A binder for this site on an LprI family lysozyme inhibitor from Enterobacteriaceae has to solve a problem of mixed chemistry. Aliphatic side chains lie among carboxylates and amides on a largely helical surface, and covering the former risks stripping water from the latter without offering them new partners. All structures and binding effects described here came from prediction, and none from experiment.

Target sequence: MKKATGLLFTAFISLYSIDSMAKTAKIDDSKDVSECIKKFKNENIECLDDVLHNSEEQLNNAYLSKLTKIKKTSPDEWWMGDEQQKKEVIDSFIANQKKWIEYRDSYCGVALWSYQNSDHLGEAQTSCEINMNKRRLEEIDLIQIPSETESETP

Starting minibinder, 85 residues: MTLLEQATARLLEAGKLLTSKDGQFRAYYLALRKMARYLEEPENSYELDPQAEDPEGQLQAAIEEFARQVDAFLADFAEYRRRQQ

Co-folded model of the target and the binder:
């Protein structure tokens, strides 16, 4: 499980040089967190907890939904499929999600090292996790089962 | 109350004292809240392997680790508050 020492350095460094373009958002900035700050100012911890929870719930639901679809796929749906190959796909998908979570936590730690001395570290961390989770939702959605590739054109 | 419920209750009580001025402790608190939520719904946790040799033992060990981390957080936060007085 995550340790308290996983929190990174704090520093006041402007991120304005990393400008947000059309599809690329600032990793330390989230609409949901900005609304927490607007509504609750300095006493926003419960709001941050709620928006983080909603984001984690969306990620968990997408992951479990895809896992269920993979588990329901019969090996008969692909060339030379068998139960061992199916087990390997299931195990790989589970392992991939675990690795991605570790990547997200490591990435947000590095991306936010400039916040180590900031009163806003909690807000920035929450934003980073929400933004990373949204990107992962897209990645999970792109994983297709065999019947989907036969019916779709790129 | 279970160990998870006891540790979570202590964490939530400490959370009532957090403001923006407690920056790093807020981040620490939120990380622990996330752990608690995963442990409350273990069937939804990708960090726990339901196919492990002893999945109930794995869960119990994760709960014990969470409780230890809450104890460490509370000790560090209490020391921080003493230094602010």
């Amino acid at each position: 499980m995550k340790k308290a020492t996983g929190l990174l350095f704090t520093a006041f460094i402007s991120l304005y040089s990393i400008d947000s373009m059309a599809k690329t958002a600032k990793i330390d900035d989230s609409k949901d967190v900005s609304e927490c700050i607007k509504k609750f100012k300095n006493e926003n911890i419960e709001c941050l907890d709620d928006v983080l929870h909603n984001s984690e719930e969306q990620l968990n639901n997408a992951y479990l939904s895809k896992l269920t679809k993979i588990k329901k796929t019969s090996p008969d749906e692909w060339w030379m499929g068998d139960e061992q190959q199916k087990k390997e796909v299931i195990d790989s998908f589970i392992a991939n999600q675990k690795k991605w979570i570790e990547y997200r936590d490591s990435y947000c730690g590095v991306a936010l090292w400039s916040y180590q001395n900031s009163d806003h570290l909690g807000e920035a961390q929450t934003s980073c996790e929400i933004n990373m989770n949204k990107r992962r939702l897209e990645e999970i959605d792109l994983i297709q089962i065999p019947s989907e590739t036969e019916s779709e054109t790129p | 109350m279970t160990l998870l419920e006891q540790a979570t209750a202590r964490l939530l009580e400490a959370g009532k004292l957090l403001t923006s001025k407690d920056g790093q402790f807020r981040a620490y608190y939120l990380a622990l809240r996330k752990m608690a939520r995963y442990l409350e719904e273990p069937e939804n946790s990708y960090e726990l392997d339901p196919q492990a040799e002893d999945p109930e033992g794995q869960l119990q060990a994760a709960i014990e680790e969470f409780a230890r981390q809450v104890d460490a957080f509370l000790a560090d936060f209490a020391e921080y508050r003493r230094r602010q007085q």

Each variant was built on and compared with the working design, the best one up to that point. Mutations always refer to the binder.

Q51T replaced a loop glutamine that only grazed target K87 and D91. The predicted effect was neutral, and the starting sequence remained the working design. Threonine found no lasting partner, which suggested that this peripheral position contributed little.

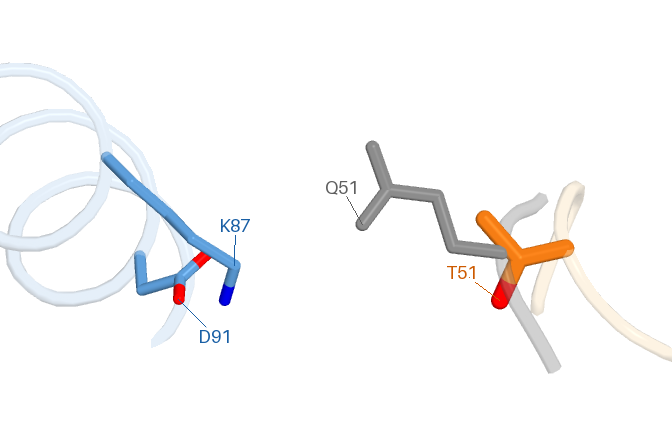
Q51T near target K87 and D91, with the old side chain in gray, the new one in orange and target residues in blue. These views use one predicted model apiece and draw its polar contacts as dashes; the description keeps to bonds found in a majority of the models.

N44Q lengthened a loop amide that rested on target L64. The calculation showed no preference, and asparagine stayed. Glutamine kept that contact and hydrogen-bonded to target N60, but binder Y46 lost its hydrogen bond to target E56, perhaps offsetting the gain.

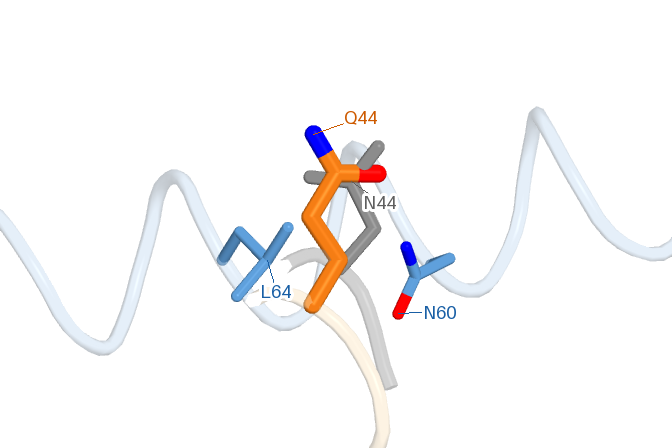
N44Q beside target N60 and L64.

M35L changed a helix 2 methionine that had no persistent contact with the target. The variant matched the working design in silico and was set aside. Leucine likewise stayed out of the interface, the probable reason for the tolerance.

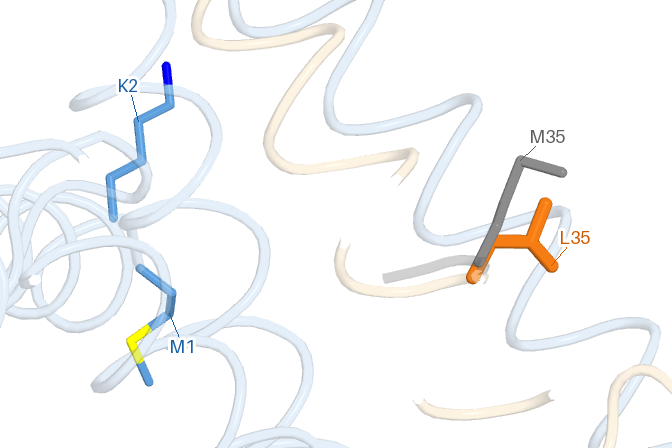
M35L, drawn with target M1 and K2.

L30Y/A31Q altered two neighbors in helix 2, where the leucine lay against target I45, L48, D49 and G122 and the alanine had no regular partner. The calculation strongly disfavored the pair, which was dropped. No reliable binding arrangement emerged. Crowding by the larger side chains was plausible, but neither could be blamed individually.

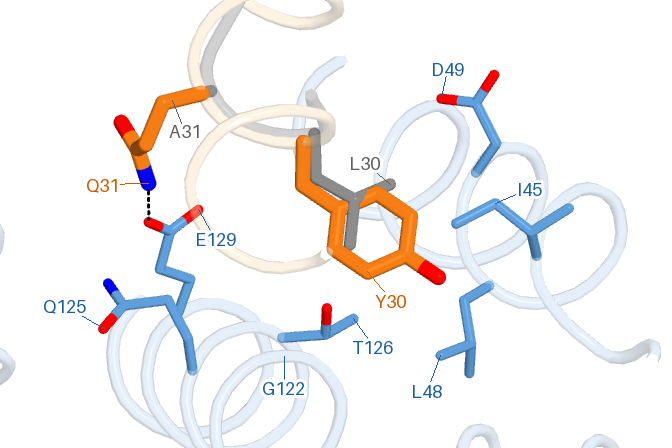
L30Y/A31Q with target residues including I45, L48, D49 and G122.

Y46H exchanged a loop tyrosine that hydrogen-bonded to target E56 and touched target N60, Y63, Q97 and I101. Predicted binding was essentially unchanged, and tyrosine was retained. Histidine preserved the last three contacts and hydrogen-bonded to target N60, so a smaller ring apparently served equally well.

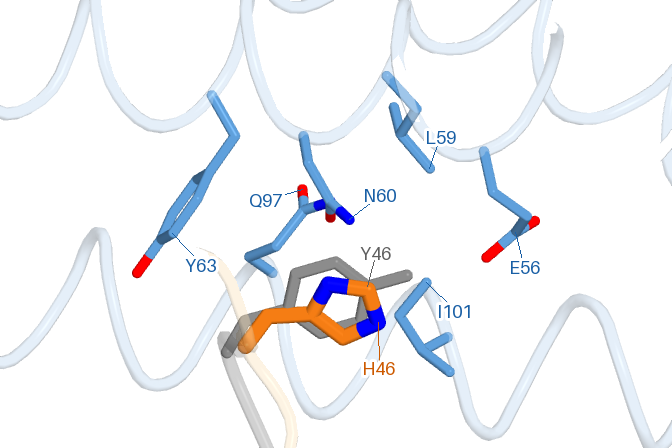
Y46H among target E56, N60, Y63, Q97 and I101.

K34H replaced a helix 2 lysine that touched target E56 and formed a salt bridge with target E129, while lying near the like charge of target R104. The mutation was expected to hurt and was not kept. Histidine still met E56, but the salt bridge vanished, as did the hydrogen bond from binder Y38 to E56. A shorter, mostly neutral side chain probably lacked the reach and charge needed here.

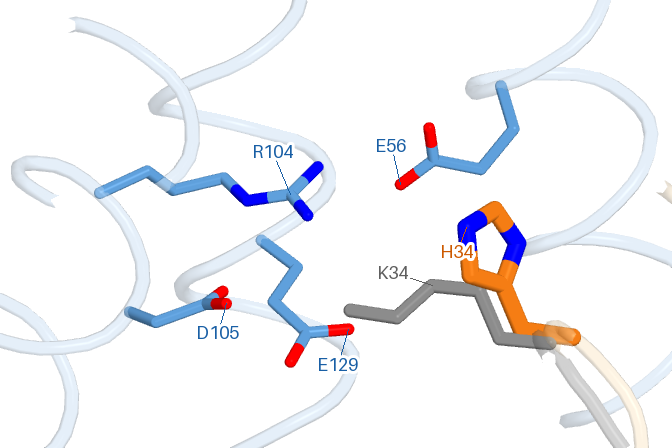
K34H with target E56, R104, D105 and E129.

A27G removed a helix 2 methyl group that sat against target L121. The computed result was a tie, so alanine remained. Glycine made no stable contact, and binder Q24 let go of target Q116 and L121. The contacts did not explain why these losses cost so little.

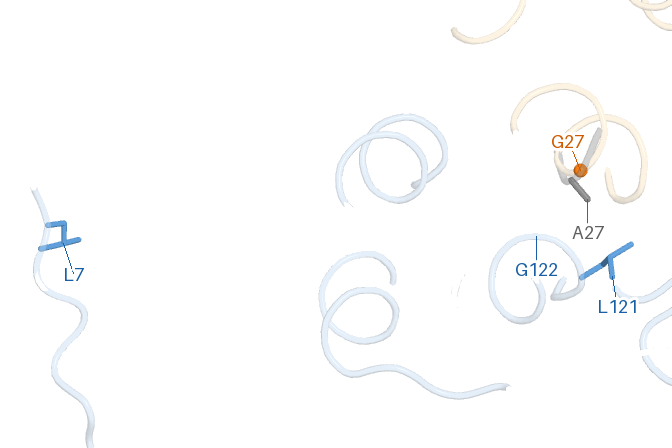
A27G near target L121 and G122.

R37K changed a helix 2 arginine that formed a salt bridge with target D49 and both touched and hydrogen-bonded to target H53. It was expected neither to help nor to hurt, and was not adopted. Lysine gave up the hydrogen bond but kept the other interactions, suggesting that positive charge mattered more than the guanidinium group itself.

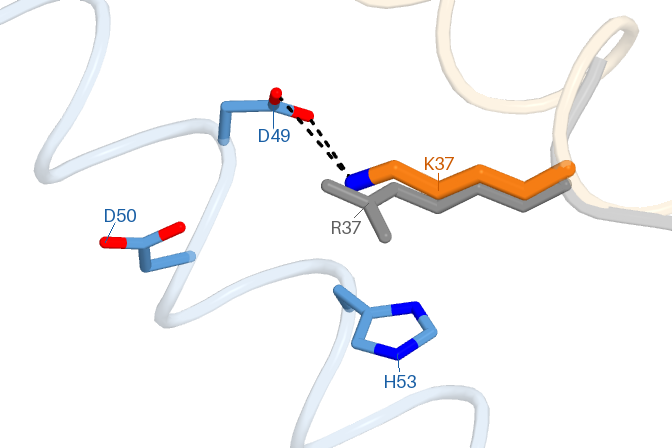
R37K beside target D49, D50 and H53.

N44R placed arginine at the loop position where asparagine touched target L64. This variant outperformed the working design in silico and took its place. Arginine retained the L64 contact and added a salt bridge with target E57, a hydrogen bond to target N61 and a backbone hydrogen bond to target N60. Since glutamine had made no difference, charge or extra reach was the likely advantage.

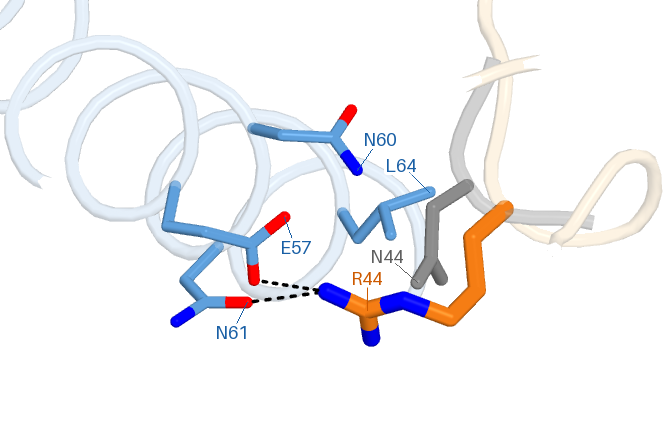
N44R with target E57, N60, N61 and L64.

A27T/R33Y changed two helix 2 residues, the alanine against target L121 and an arginine salt-bridged to target D49. The predicted effect was strongly negative, and both mutations were discarded. The binder could no longer be placed with confidence. A β-branched residue in the helix, the removal of an ion pair, or both might have been responsible.

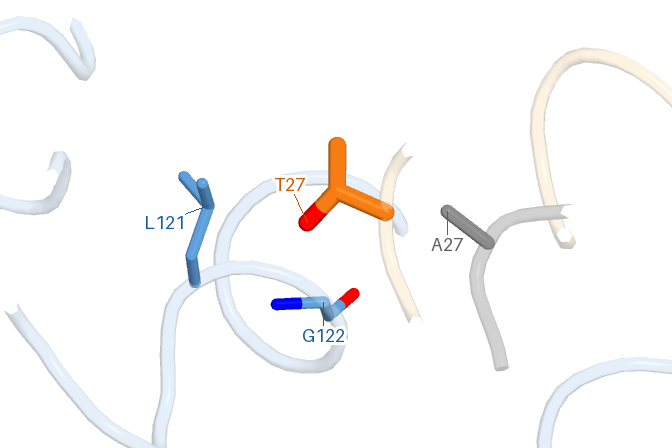
A27T shown with target L121 and G122.

S20L replaced a loop serine that lay against target N42 and hydrogen-bonded to it, including backbone to backbone. The calculation rated the two about equally, leaving serine in place. Leucine lost those bonds but touched target N42, D119 and H120, apparently an even trade of polar bonding for surface contact.

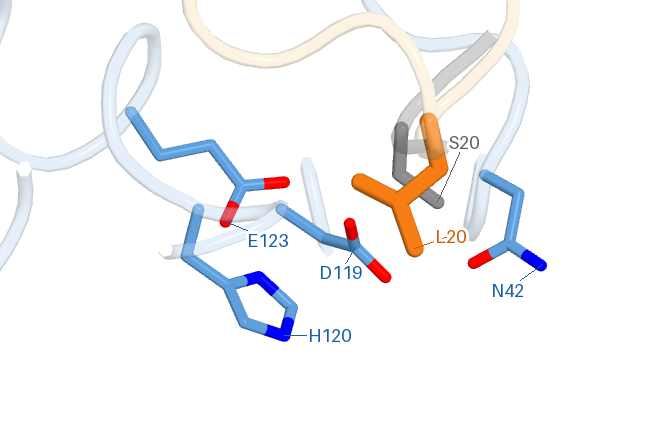
S20L among target N42, D119, H120 and E123.

R26Q neutralized a helix 2 arginine that hydrogen-bonded to target N44, touched target I45 and formed a salt bridge with target E123. The calculation strongly favored it, and it joined N44R in the working design. Glutamine kept the first two interactions and reached target G122, which also gained a backbone-to-backbone hydrogen bond with binder G23. Binder T19 and K21 now met target N42 and D119, respectively. The smaller residue may have let this region settle closer, outweighing the lost salt bridge.

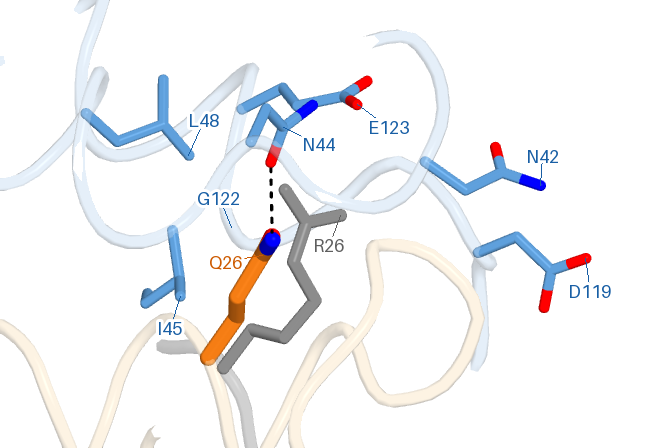
R26Q with target residues including N44, I45, G122 and E123.

Q26Y put a ring in place of that glutamine, which contacted target N44, I45 and G122. The variant underperformed in silico, so glutamine stayed. Tyrosine added contact with target L48 and hydrogen bonds to the backbone of target N44 and I45, yet the bond between binder G23 and target G122 disappeared. Like arginine, it may have been too large to let the backbones meet.

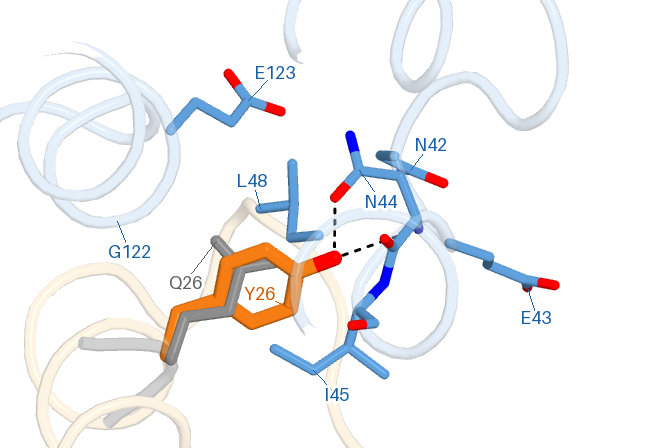
Q26Y beside target N44, I45, L48 and G122.

A27L/L30E changed the helix 2 alanine, by then against target Q125, and the leucine covering target I45, L48 and D49. The pair was expected to hurt and was not carried forward. The new leucine touched target L121 and Q125, while glutamate left I45 and L48 to lie against target L52 and the similarly charged D49. Repulsion and lost nonpolar contact were plausible causes, although the mutations were not separated.

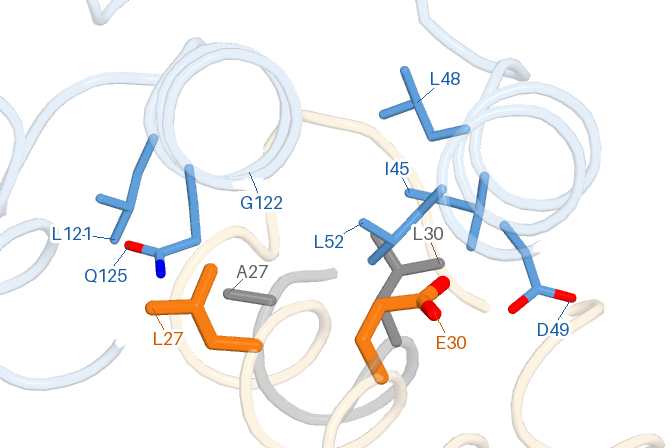
A27L/L30E with target I45, L48, D49, L52, L121 and Q125.

Y46P/E47P replaced adjacent loop residues, a tyrosine on target Y63, Q97 and I101 and a glutamate that merely brushed target K98. The predicted effect was positive, and both entered the working design. Binder P46 kept the tyrosine's partners and added K98, P47 reached target I94, and binder K34 gained a salt bridge with target D105. The prolines may have stiffened the loop while supplying compact nonpolar surfaces, though neither could be credited alone.

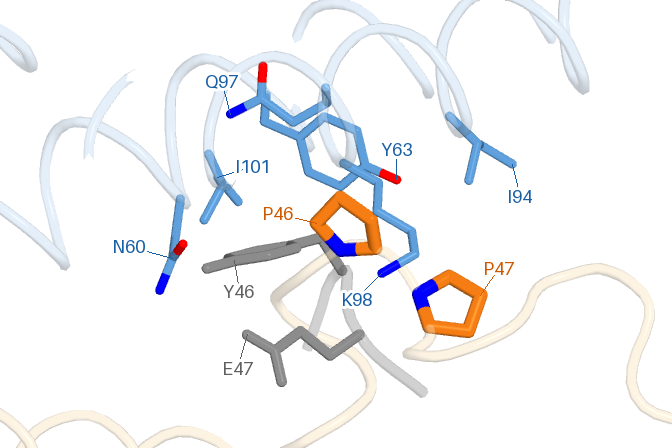
Y46P/E47P among target Y63, I94, Q97, K98 and I101.

P50D introduced an acid where a loop proline leaned on target K98. The calculation was indifferent, and proline was kept. Aspartate formed no steady contact despite the nearby opposite charge, perhaps because it remained solvated at the interface edge.

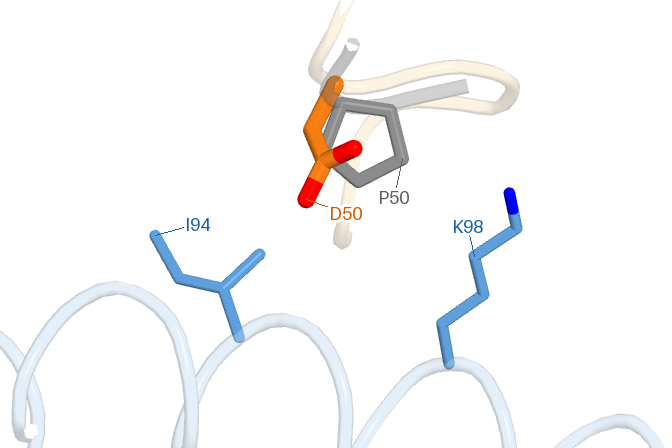
P50D near target I94 and K98.

L30R substituted arginine for the helix 2 leucine on target I45, L48 and D49. It was disfavored by the calculation and left out. Arginine touched target L48 and L52, lost I45 and formed no salt bridge with D49, while binder G23, Q24 and Q26 lost hydrogen bonds to the target. This single mutation suggested a need for a compact hydrophobic residue, consistent with both earlier pairs involving this position.

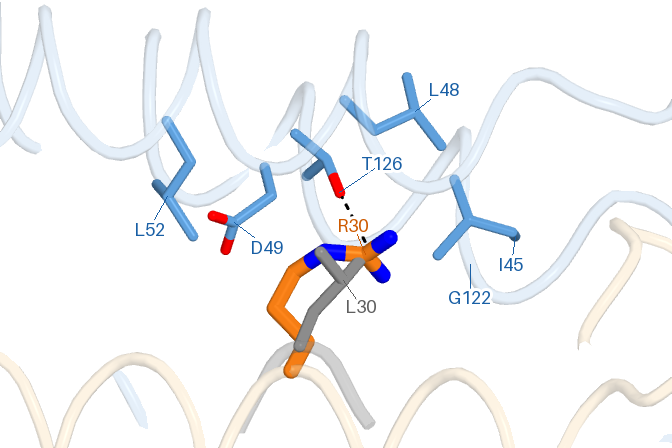
L30R with target I45, L48, D49 and L52.

The best design overall was N44R/R26Q/Y46P/E47P, which far outperformed the starting sequence in silico and had a confidently predicted interface.

Final sequence: MTLLEQATARLLEAGKLLTSKDGQFQAYYLALRKMARYLEEPERSPPLDPQAEDPEGQLQAAIEEFARQVDAFLADFAEYRRRQQ

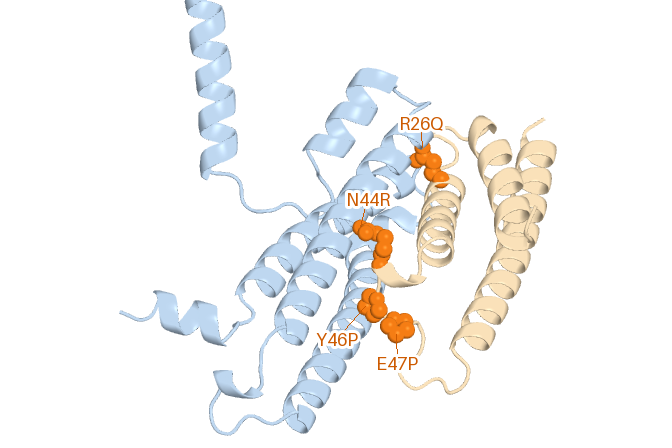
The final complex, with the target in pale blue, the binder in pale orange and side chains that differ from the start as orange spheres.

Taken together, the predictions favored an interface carried by binder helix 2 and its flanking loops. In the helix, they preferred leucine at position 30 against target I45 and L48, and a moderately sized neutral amide at position 26, which appeared to let binder G23 bond to the backbone of target G122. Cationic residues at binder positions 33, 34 and 37 complemented target D49, E56, D105 and E129, with lysine and arginine about equal at 37. In the following loop, the calculation favored arginine at position 44, against target N60, N61 and L64 in the final model, and paired prolines at 46 and 47 over target Y63, I94, Q97, K98 and I101. Binder positions 20, 35, 50 and 51 tolerated the substitutions tried.

The predictions argued against large side chains at binder position 26, even when they added bonds of their own, against charge at 30, and against trading the lysine at 34 for histidine. The steepest predicted losses came with L30Y/A31Q and A27T/R33Y, both of which put an aromatic ring on the binding face of the helix while also enlarging a nearby alanine.